# Substitutions in a minibinder against a PadR-family regulator

The binder covered a mixed surface of helices, strands and loops on its target, a bacterial transcription regulator containing a PadR N-terminal domain. This surface interspersed charged and polar side chains with aromatic and aliphatic ones. All structures and binding outcomes described here were predicted by computer, and none was measured.

Target sequence: MSHKNNPKRFALNMSAAQFTKFYIMHLLQIHQPMISEHFKTEFKQLTKNWIPAPSTLLDTLHDMTEEGLLYRREDYKSHDKKRQKVYWYYLTDKGKEEFDVLKKRYKILFEEQLQILQQIMKDVYK

Starting binder, 80 residues: MITKEEARKRLEEEIEKLLEEFKEALKNSDESKKDILMRFLRKFADYQEEYTKKLDKPEEFGYEMGELYYKFYRKLKDLI

In silico complex, binder last:
């Protein structure tokens, strides 16, 4: 039972990697393609100052690509000097299907967390 | 045929025009904000396709096209 965190079930039992995967899928449903730098920007926008550790982001993108949830195409930032390679990521149909499943599952968890936070606000801050 | 510099300039002008239209749609449309956002992303992508046809070497502008598309997306999101 590696996914349970009791007495820490007070907070969501979701790793940074699980959240990163989930939010990448959400972002690509709205706007694709994206490069790793765009994902970093989006995480900062959502959380104000957090981004996944670089290894977490890159490993997540790699793993999702290997699982067939994403596909990527190679591109270059400039053709007239030193070519810096980038990857543009797209969400596959398999990725869209998995995202629909995760949305339903995580909605319940997020709703539970919101209820707990609301009770804390009522109790502590009246 | 146009240069990539000319295409960038014209596409940036289209971004500004579309942003004003987007603001009006947010005030006047019954659509959800998400649906309006996605509709305007499609509008800009269509402009990008038109300008791509006018470039003599469109493959050399691909990264910049992707960055312009993301820039537009961010500008729309900032208005919601």
């Amino acid at each position: 039972m590696s996914h349970k965190n009791n007495p820490k079930r007070f907070a969501l039992n979701m790793s940074a990697a699980q959240f990163t995967k989930f939010y990448i899928m959400h972002l690509l449903q709205i706007h694709q393609p994206m490069i790793s730098e765009h994902f970093k920007t989006e995480f900062k926008q959502l959380t104000k100052n957090w981004i996944p550790a670089p290894s977490t982001l890159l490993d997540t993108l790699h793993d999702m690509t290997e699982e067939g949830l994403l596909y990527r195409r190679e591109d270059y930032k400039s053709h007239d000097k030193k070519r810096q390679k980038v990857y543009w990521y797209y969400l596959t149909d398999k990725g869209k299907e998995e995202f629909d499943v995760l949305k339903k599952r995580y909605k319940i968890l997020f709703e539970e967390q919101l209820q707990i936070l609301q009770q804390i606000m009522k109790d502590v801050y009246k | 045929m146009i240069t990539k510099e000319e295409a960038r300039k014209r596409l940036e002008e289209e971004i500004e025009k579309l942003l004003e239209e987007f603001k009006e749609a947010l005030k006047n449309s019954d659509e959800s904000k998400k649906d309006i956002l996605m509709r305007f992303l499609r509008k800009f992508a269509d402009y990008q396709e038109e300008y791509t046809k006018k470039l003599d070497k469109p493959e050399e502008f691909g990264y910049e096209m992707g960055e312009l598309y993301y820039k537009f997306y961010r500008k729309l999101k900032d208005l919601i």

The starting design engaged mainly through helix 3. Binder Tyr63 lay against the target's strands, binder Tyr70 and Arg74 faced the helix carrying target His38, Glu42 and Gln45, and binder Tyr69 and Tyr73 met target His31 in a loop. Each mutant was made from, and compared with, the best design so far, called the parent.

## Helix 3 across the target's strands and helix

The first mutant carried M38E/E59L/Y63R/Y73F. Binder Tyr63 had rested against target Tyr76, Lys77, Val86 and Trp88, with a backbone hydrogen bond to Asp75. Binder Tyr73 had contacted target His31, while Met38 grazed target Gln29 and Ile30, and Glu59 grazed target His79. With these substitutions, predicted affinity fell sharply. No reliable binding arrangement emerged. A charge in place of the well-packed Tyr63 ring was a plausible cause, although the substitutions were not separated.

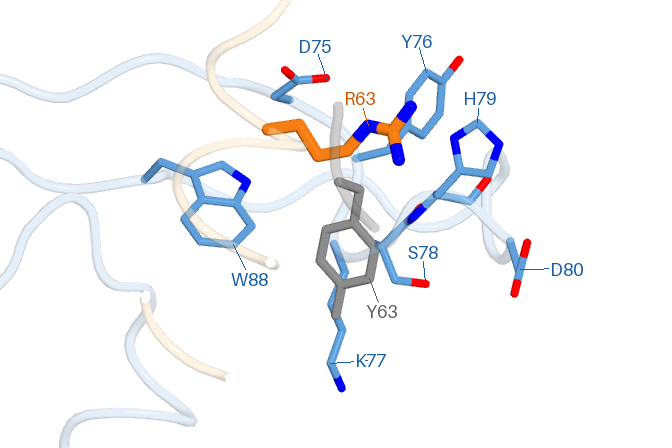
Binder Y63R near target Tyr76, Lys77 and Trp88, with the old side chain in gray, the new one in orange and target residues in blue. These views use one predicted model apiece and draw its polar contacts as dashes; the discussion ignores those that don't recur across predictions.

G62S/R74Q altered binder Gly62, which had only brushed target Asp75, and Arg74, which had formed a salt bridge with target Glu42 and a hydrogen bond with Gln45. In modelled binding this mutant was improved, and it became the parent. Ser62 hydrogen-bonded to target Arg73 and Asp75, and Gln74 to target Glu42 and Gln45. Binder Lys77 took over the salt bridge and also bonded to target Gln45. The pair probably helped by adding polar contacts on the strand while preserving charge pairing on the helix.

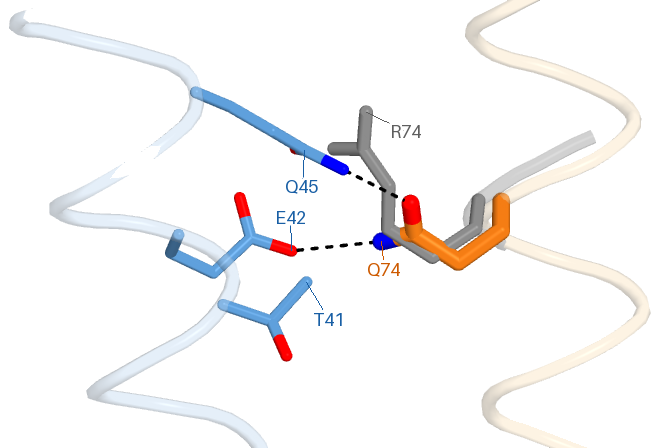
Binder R74Q beside target Thr41, Glu42 and Gln45.

E59H/S62W/Y70N/K77L replaced the newly engaged binder Ser62 and Lys77, along with Glu59, which had no persistent contact, and Tyr70. That tyrosine had lain against target His31, His38 and Glu42, hydrogen-bonding to Glu42 and the His38 backbone. The mutant's computed hold on the target was far weaker, and it could not be placed with confidence. Lost ring packing, a lost salt bridge and crowding by tryptophan could each have contributed.

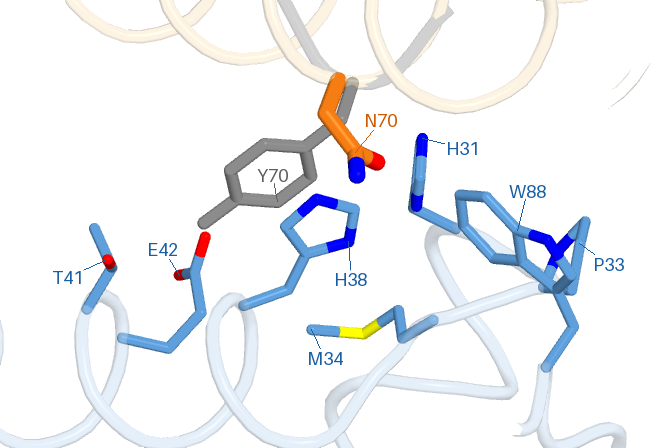
Binder Y70N, overlaid on the parent's pose, near target His31, His38 and Glu42.

Y63H changed only the binder tyrosine seated among target Tyr76, Lys77, Val86 and Trp88. This mutant was predicted to underperform the parent. His63 kept the backbone hydrogen bond to target Asp75 and still met Lys77 and Trp88, but no longer reached Tyr76 or Val86. The smaller, more polar ring apparently covered this largely nonpolar patch less well.

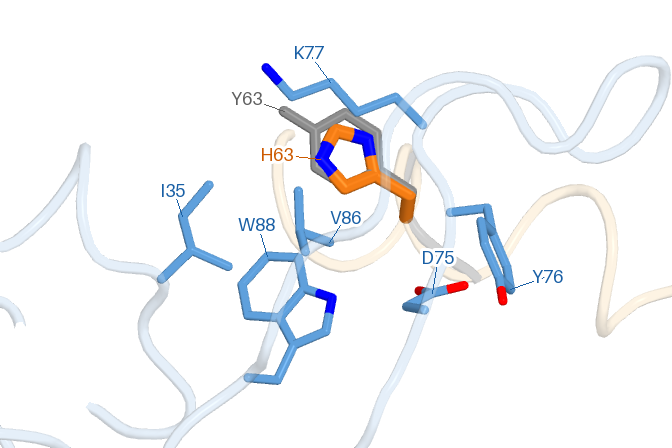
Binder Y63H among target Tyr76, Lys77, Val86 and Trp88.

Y63M/G66Y replaced the same tyrosine together with binder Gly66, which had skimmed target Trp88. Predicted binding went down steeply, and no dependable complex was obtained. Methionine lacks the flat aromatic face of tyrosine, and a bulky ring at position 66 may have held the helix away from the target.

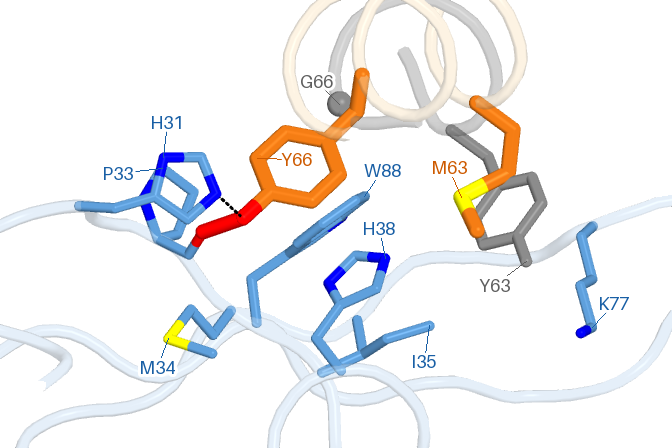
Binder Y63M/G66Y near target Ile35, His38, Lys77 and Trp88.

E64D/Q74R shortened binder Glu64, which had no lasting target contact, and restored arginine where Gln74 had bonded to target Glu42 and Gln45. Adding the pair was expected to make little difference to binding, and the parent was retained. Asp64 gained a hydrogen bond to target Ser78. Arg74 recovered its salt bridge with target Glu42, but binder Lys77 lost its own, suggesting that the two basic residues were alternative partners for the same acid.

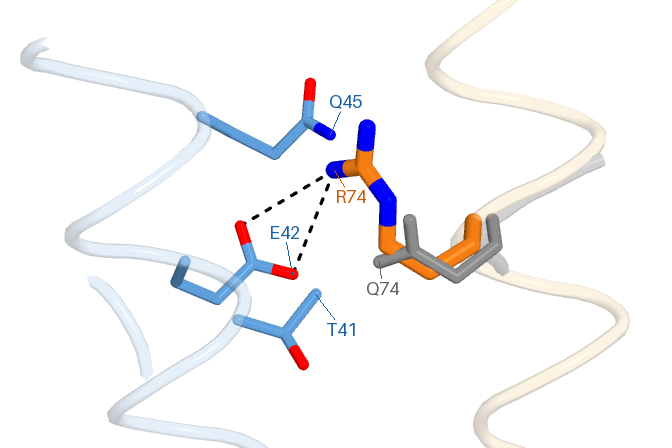
Binder Q74R beside target Thr41, Glu42 and Gln45.

S62N replaced the binder serine that bridged target Arg73 and Asp75. Computed affinity stayed about where it was, and the substitution was not kept. Asn62 bonded to target Asp75 alone, while binder Glu59 gained a backbone hydrogen bond to target His79. Another small polar residue thus seemed to serve about equally well.

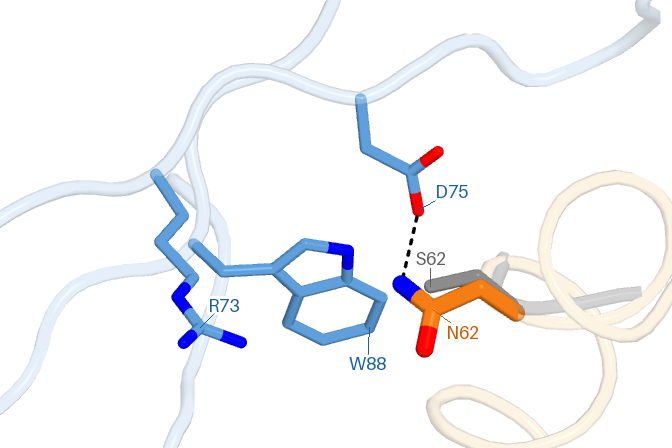
Binder S62N with target Arg73, Asp75 and Trp88.

## Target Ile30, His31 and the neighboring helix 3 contacts

Y73T removed a binder ring that had leaned on target Ile30 and His31. In predicted binding the mutant was essentially unchanged, so Tyr73 stayed. Thr73 still touched target His31. Binder Lys77 exchanged its hydrogen bond to target Gln45 for one to His31, and binder Tyr70 lost contact with that histidine. The ring at position 73 appeared more dispensable than the one at 63.

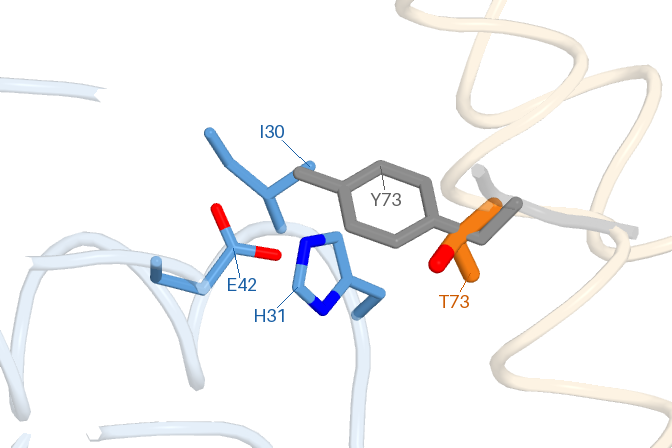
Binder Y73T near target Ile30, His31 and Glu42.

L41N changed a leucine on binder helix 2 that had sat against target His31. The modelled hold on the target was stronger, and this mutant became the parent. Asn41 hydrogen-bonded to target His31 and the backbone of Ile30, although binder Tyr70 no longer touched the histidine. Backbone groups at the end of a helix often lack partners, which may explain why an amide suited this spot better than a hydrocarbon.

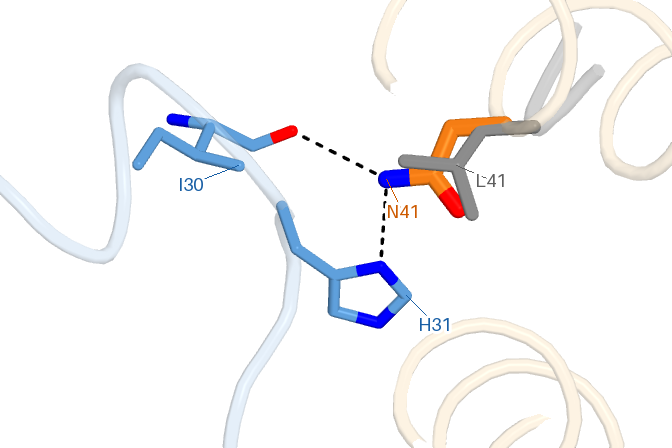
Binder L41N beside target Ile30 and His31.

M38N/S62Y/Y63F/Y70N altered binder Met38, now against target Ile30, the strand-facing Ser62 and Tyr63, and Tyr70, which covered target Met34, His38 and Glu42. The mutant was predicted to underperform the parent by a wide margin, and its position on the target was uncertain. Added bulk at 62 or the missing ring at 70 could have been responsible, and the conservative Y63F could not be judged separately.

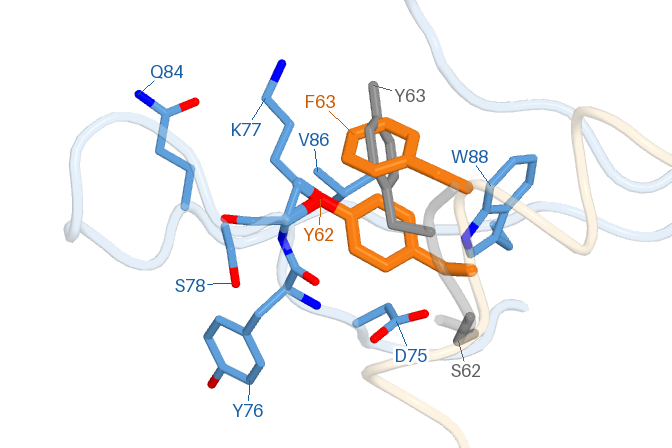
Binder S62Y/Y63F near target Asp75, Tyr76, Val86 and Trp88.

N41L/E60N/S62E/Y73K replaced binder Asn41 and Tyr73 at target Ile30 and His31, binder Glu60 at target His79, and binder Ser62 at target Arg73 and Asp75. Computed binding dropped greatly, with no trustworthy pose. Leucine could not make the hydrogen bonds of Asn41, and Glu62 may have been repelled by target Asp75, but neither effect was isolated here.

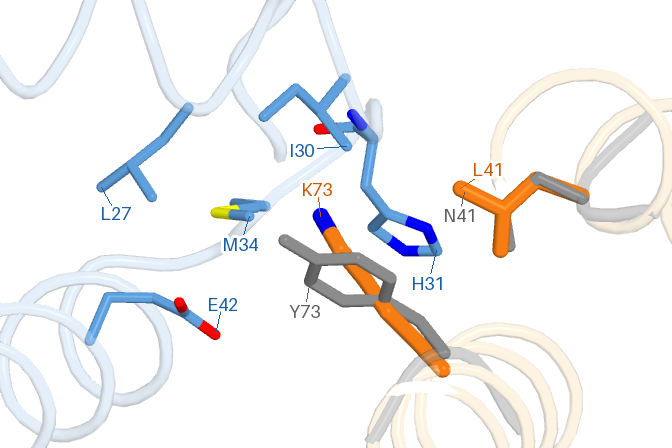
Binder N41L/Y73K, overlaid on the parent's pose, near target Ile30, His31 and Met34.

N41Q/S62Y/Y70D/K77Y again changed the hydrogen-bonding binder Asn41 and Ser62, together with Tyr70 and Lys77, both partners of target Glu42. These substitutions were expected to make binding much weaker. No convincing complex formed in the model. One possible reason was the introduction of an acid near target Glu42 just as its lysine partner was removed; another was the large ring at 62.

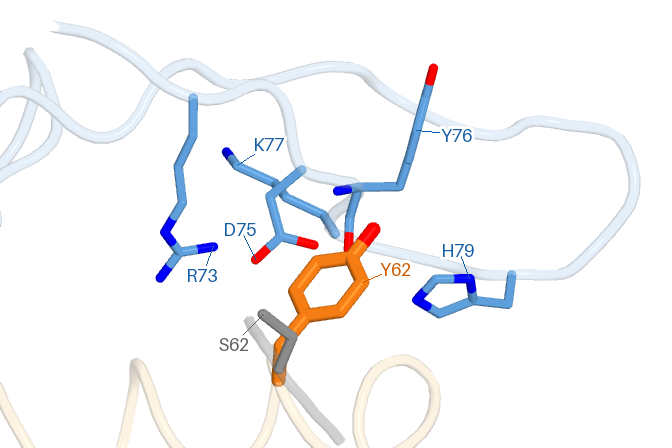
Binder S62Y, overlaid on the parent's pose, near target Arg73, Asp75 and Tyr76.

## Helix 2 along target Gln29 and Ile30

K34E/M38K/F44M/Y69G replaced binder Lys34 and Met38, both against target Ile30, as well as Phe44, which made no consistent target contact, and Tyr69, which met target His31. Predicted affinity rose, and the whole set was carried forward as the new parent. Glu34 still touched target Ile30, and Lys38 lay along target Gln29 and Ile30, hydrogen-bonding to Gln29. Gly69 scarcely reached the target, but binder Leu37, Asn41 and Tyr73 gained packing against target Ile30, His31 and Met34, respectively. The helices may have settled more closely, though no single substitution could be credited.

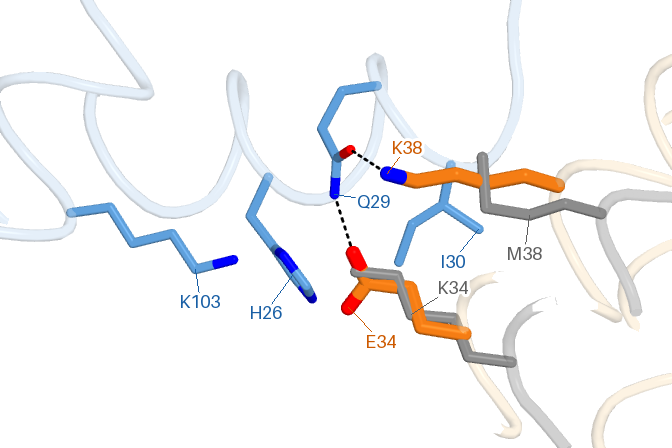
Binder K34E/M38K near target His26, Gln29, Ile30 and Lys103.

E34L replaced the binder glutamate adjoining target Ile30. In modelled binding the mutant was about unchanged, and it was not adopted. Leu34 made the same contact, suggesting that a negative charge was not required there.

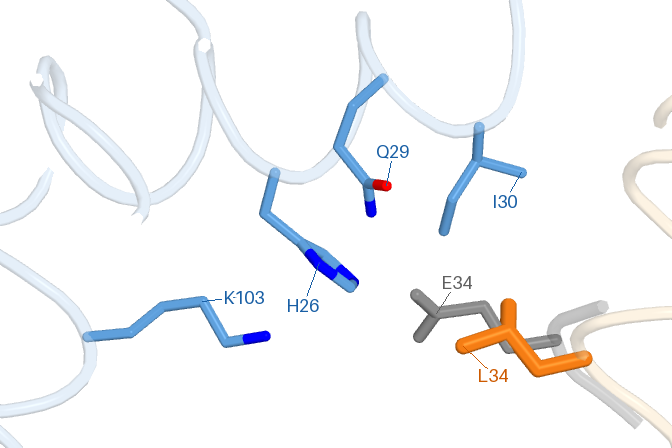
Binder E34L near target His26, Gln29, Ile30 and Lys103.

L37E made the opposite exchange at binder Leu37, also against target Ile30. The predicted hold on the target was much the same, and leucine was retained. Binder Glu37 preserved the contact, probably through the nonpolar stem of its side chain.

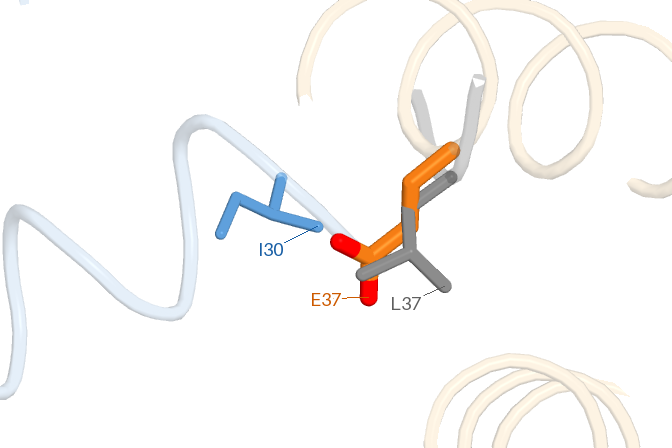
Binder L37E beside target Ile30.

K38S shortened the binder lysine that had covered target Gln29 and Ile30 and bonded to the former. This mutant was computed to underperform the parent. Ser38 made no stable contact, and binder Glu34, Asn41 and Tyr73 lost packing against target Ile30, His31 and Met34, respectively. The long lysine therefore seemed to help seat its neighbors as well.

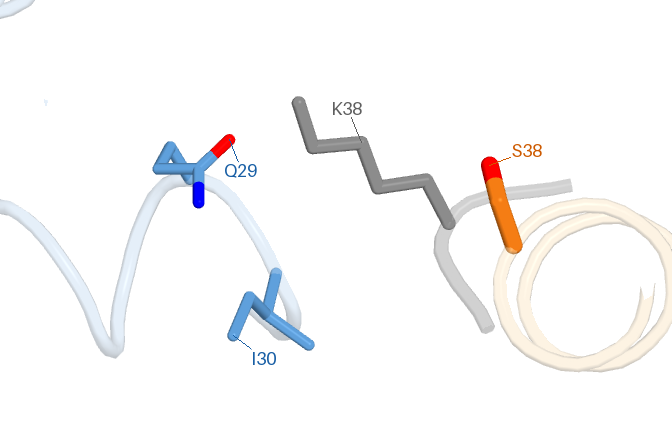
Binder K38S beside target Gln29 and Ile30.

E34K/K38R changed that lysine and binder Glu34, its companion on target Ile30. Predicted binding went down. Lys34 only grazed target His26, and Arg38 made marginal contact with target Gln29 and Ile30. The broad arginine head may have fitted less well, or Lys34 may have been repelled by target Lys103, which it had approached in the Y73T mutant.

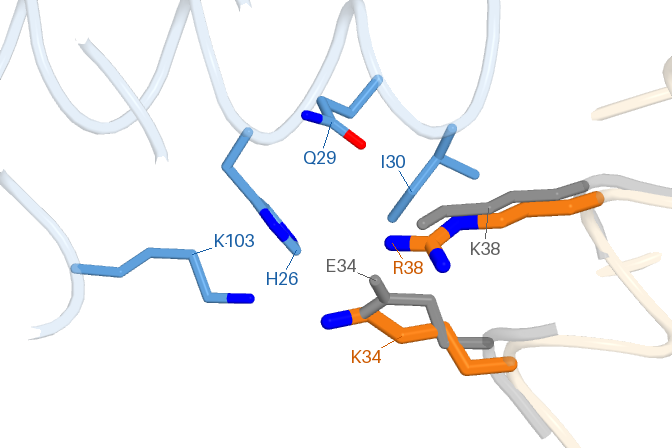
Binder E34K/K38R near target His26, Gln29, Ile30 and Lys103.

## The target Ile30 and Trp88 patches

E34Y/Y63Q replaced binder Glu34 at target Ile30 and binder Tyr63 on the patch around target Trp88. Adding both was expected to make binding far weaker. Tyr34 contacted target His26 and Ile30 and bonded to Gln29, but binder Leu37 lost target Ile30 and binder Asn41 lost target His31. Gln63 hydrogen-bonded to target Trp88 yet, like histidine before it, missed Tyr76 and Val86. The new contacts apparently did not make up for the losses on the two helices.

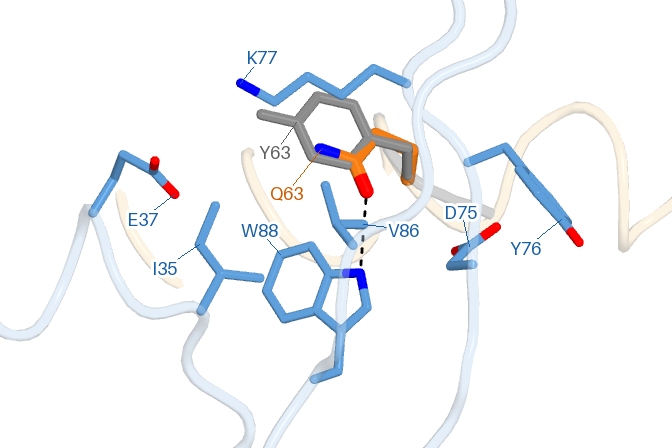
Binder Y63Q among target Asp75, Tyr76, Val86 and Trp88.

## The interface as a whole

The best design carried K34E/M38K/L41N/F44M/G62S/Y69G/R74Q. It was predicted to bind far better than the starting design, through a confidently modelled interface.

Final binder: MITKEEARKRLEEEIEKLLEEFKEALKNSDESKEDILKRFNRKMADYQEEYTKKLDKPEEFSYEMGELGYKFYQKLKDLI

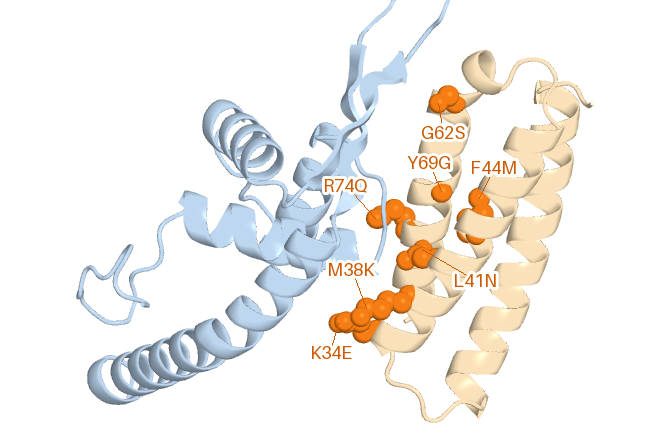
The whole final complex, with the target in pale blue, the binder in pale orange and side chains that differ from the start as orange spheres.

On binder helix 3, the predictions favored tyrosine at 63 to cover target Tyr76, Lys77, Val86 and Trp88, beside a small hydrogen-bonding residue at 62, serine or asparagine, for target Asp75. The favored designs also kept Glu67 and Tyr70 at target His38, and offered target Glu42 and Gln45 polar and basic partners at 74 and 77. The evidence for Tyr70 was indirect, since it was only replaced alongside other residues, and Glu67 was never varied.

On helix 2, the predictions favored asparagine at 41 for target His31 and the Ile30 backbone, and lysine at 38 for target Gln29 and Ile30. Binder positions 34 and 37 accepted either leucine or glutamate, just as 73 on helix 3 accepted threonine. The predictions argued against a smaller polar residue at 63 or a short one at 38. Less certainly, because they appeared only in combinations, they also disfavored bulky or acidic residues at 62, a large ring at 66 and loss of the ring at 70.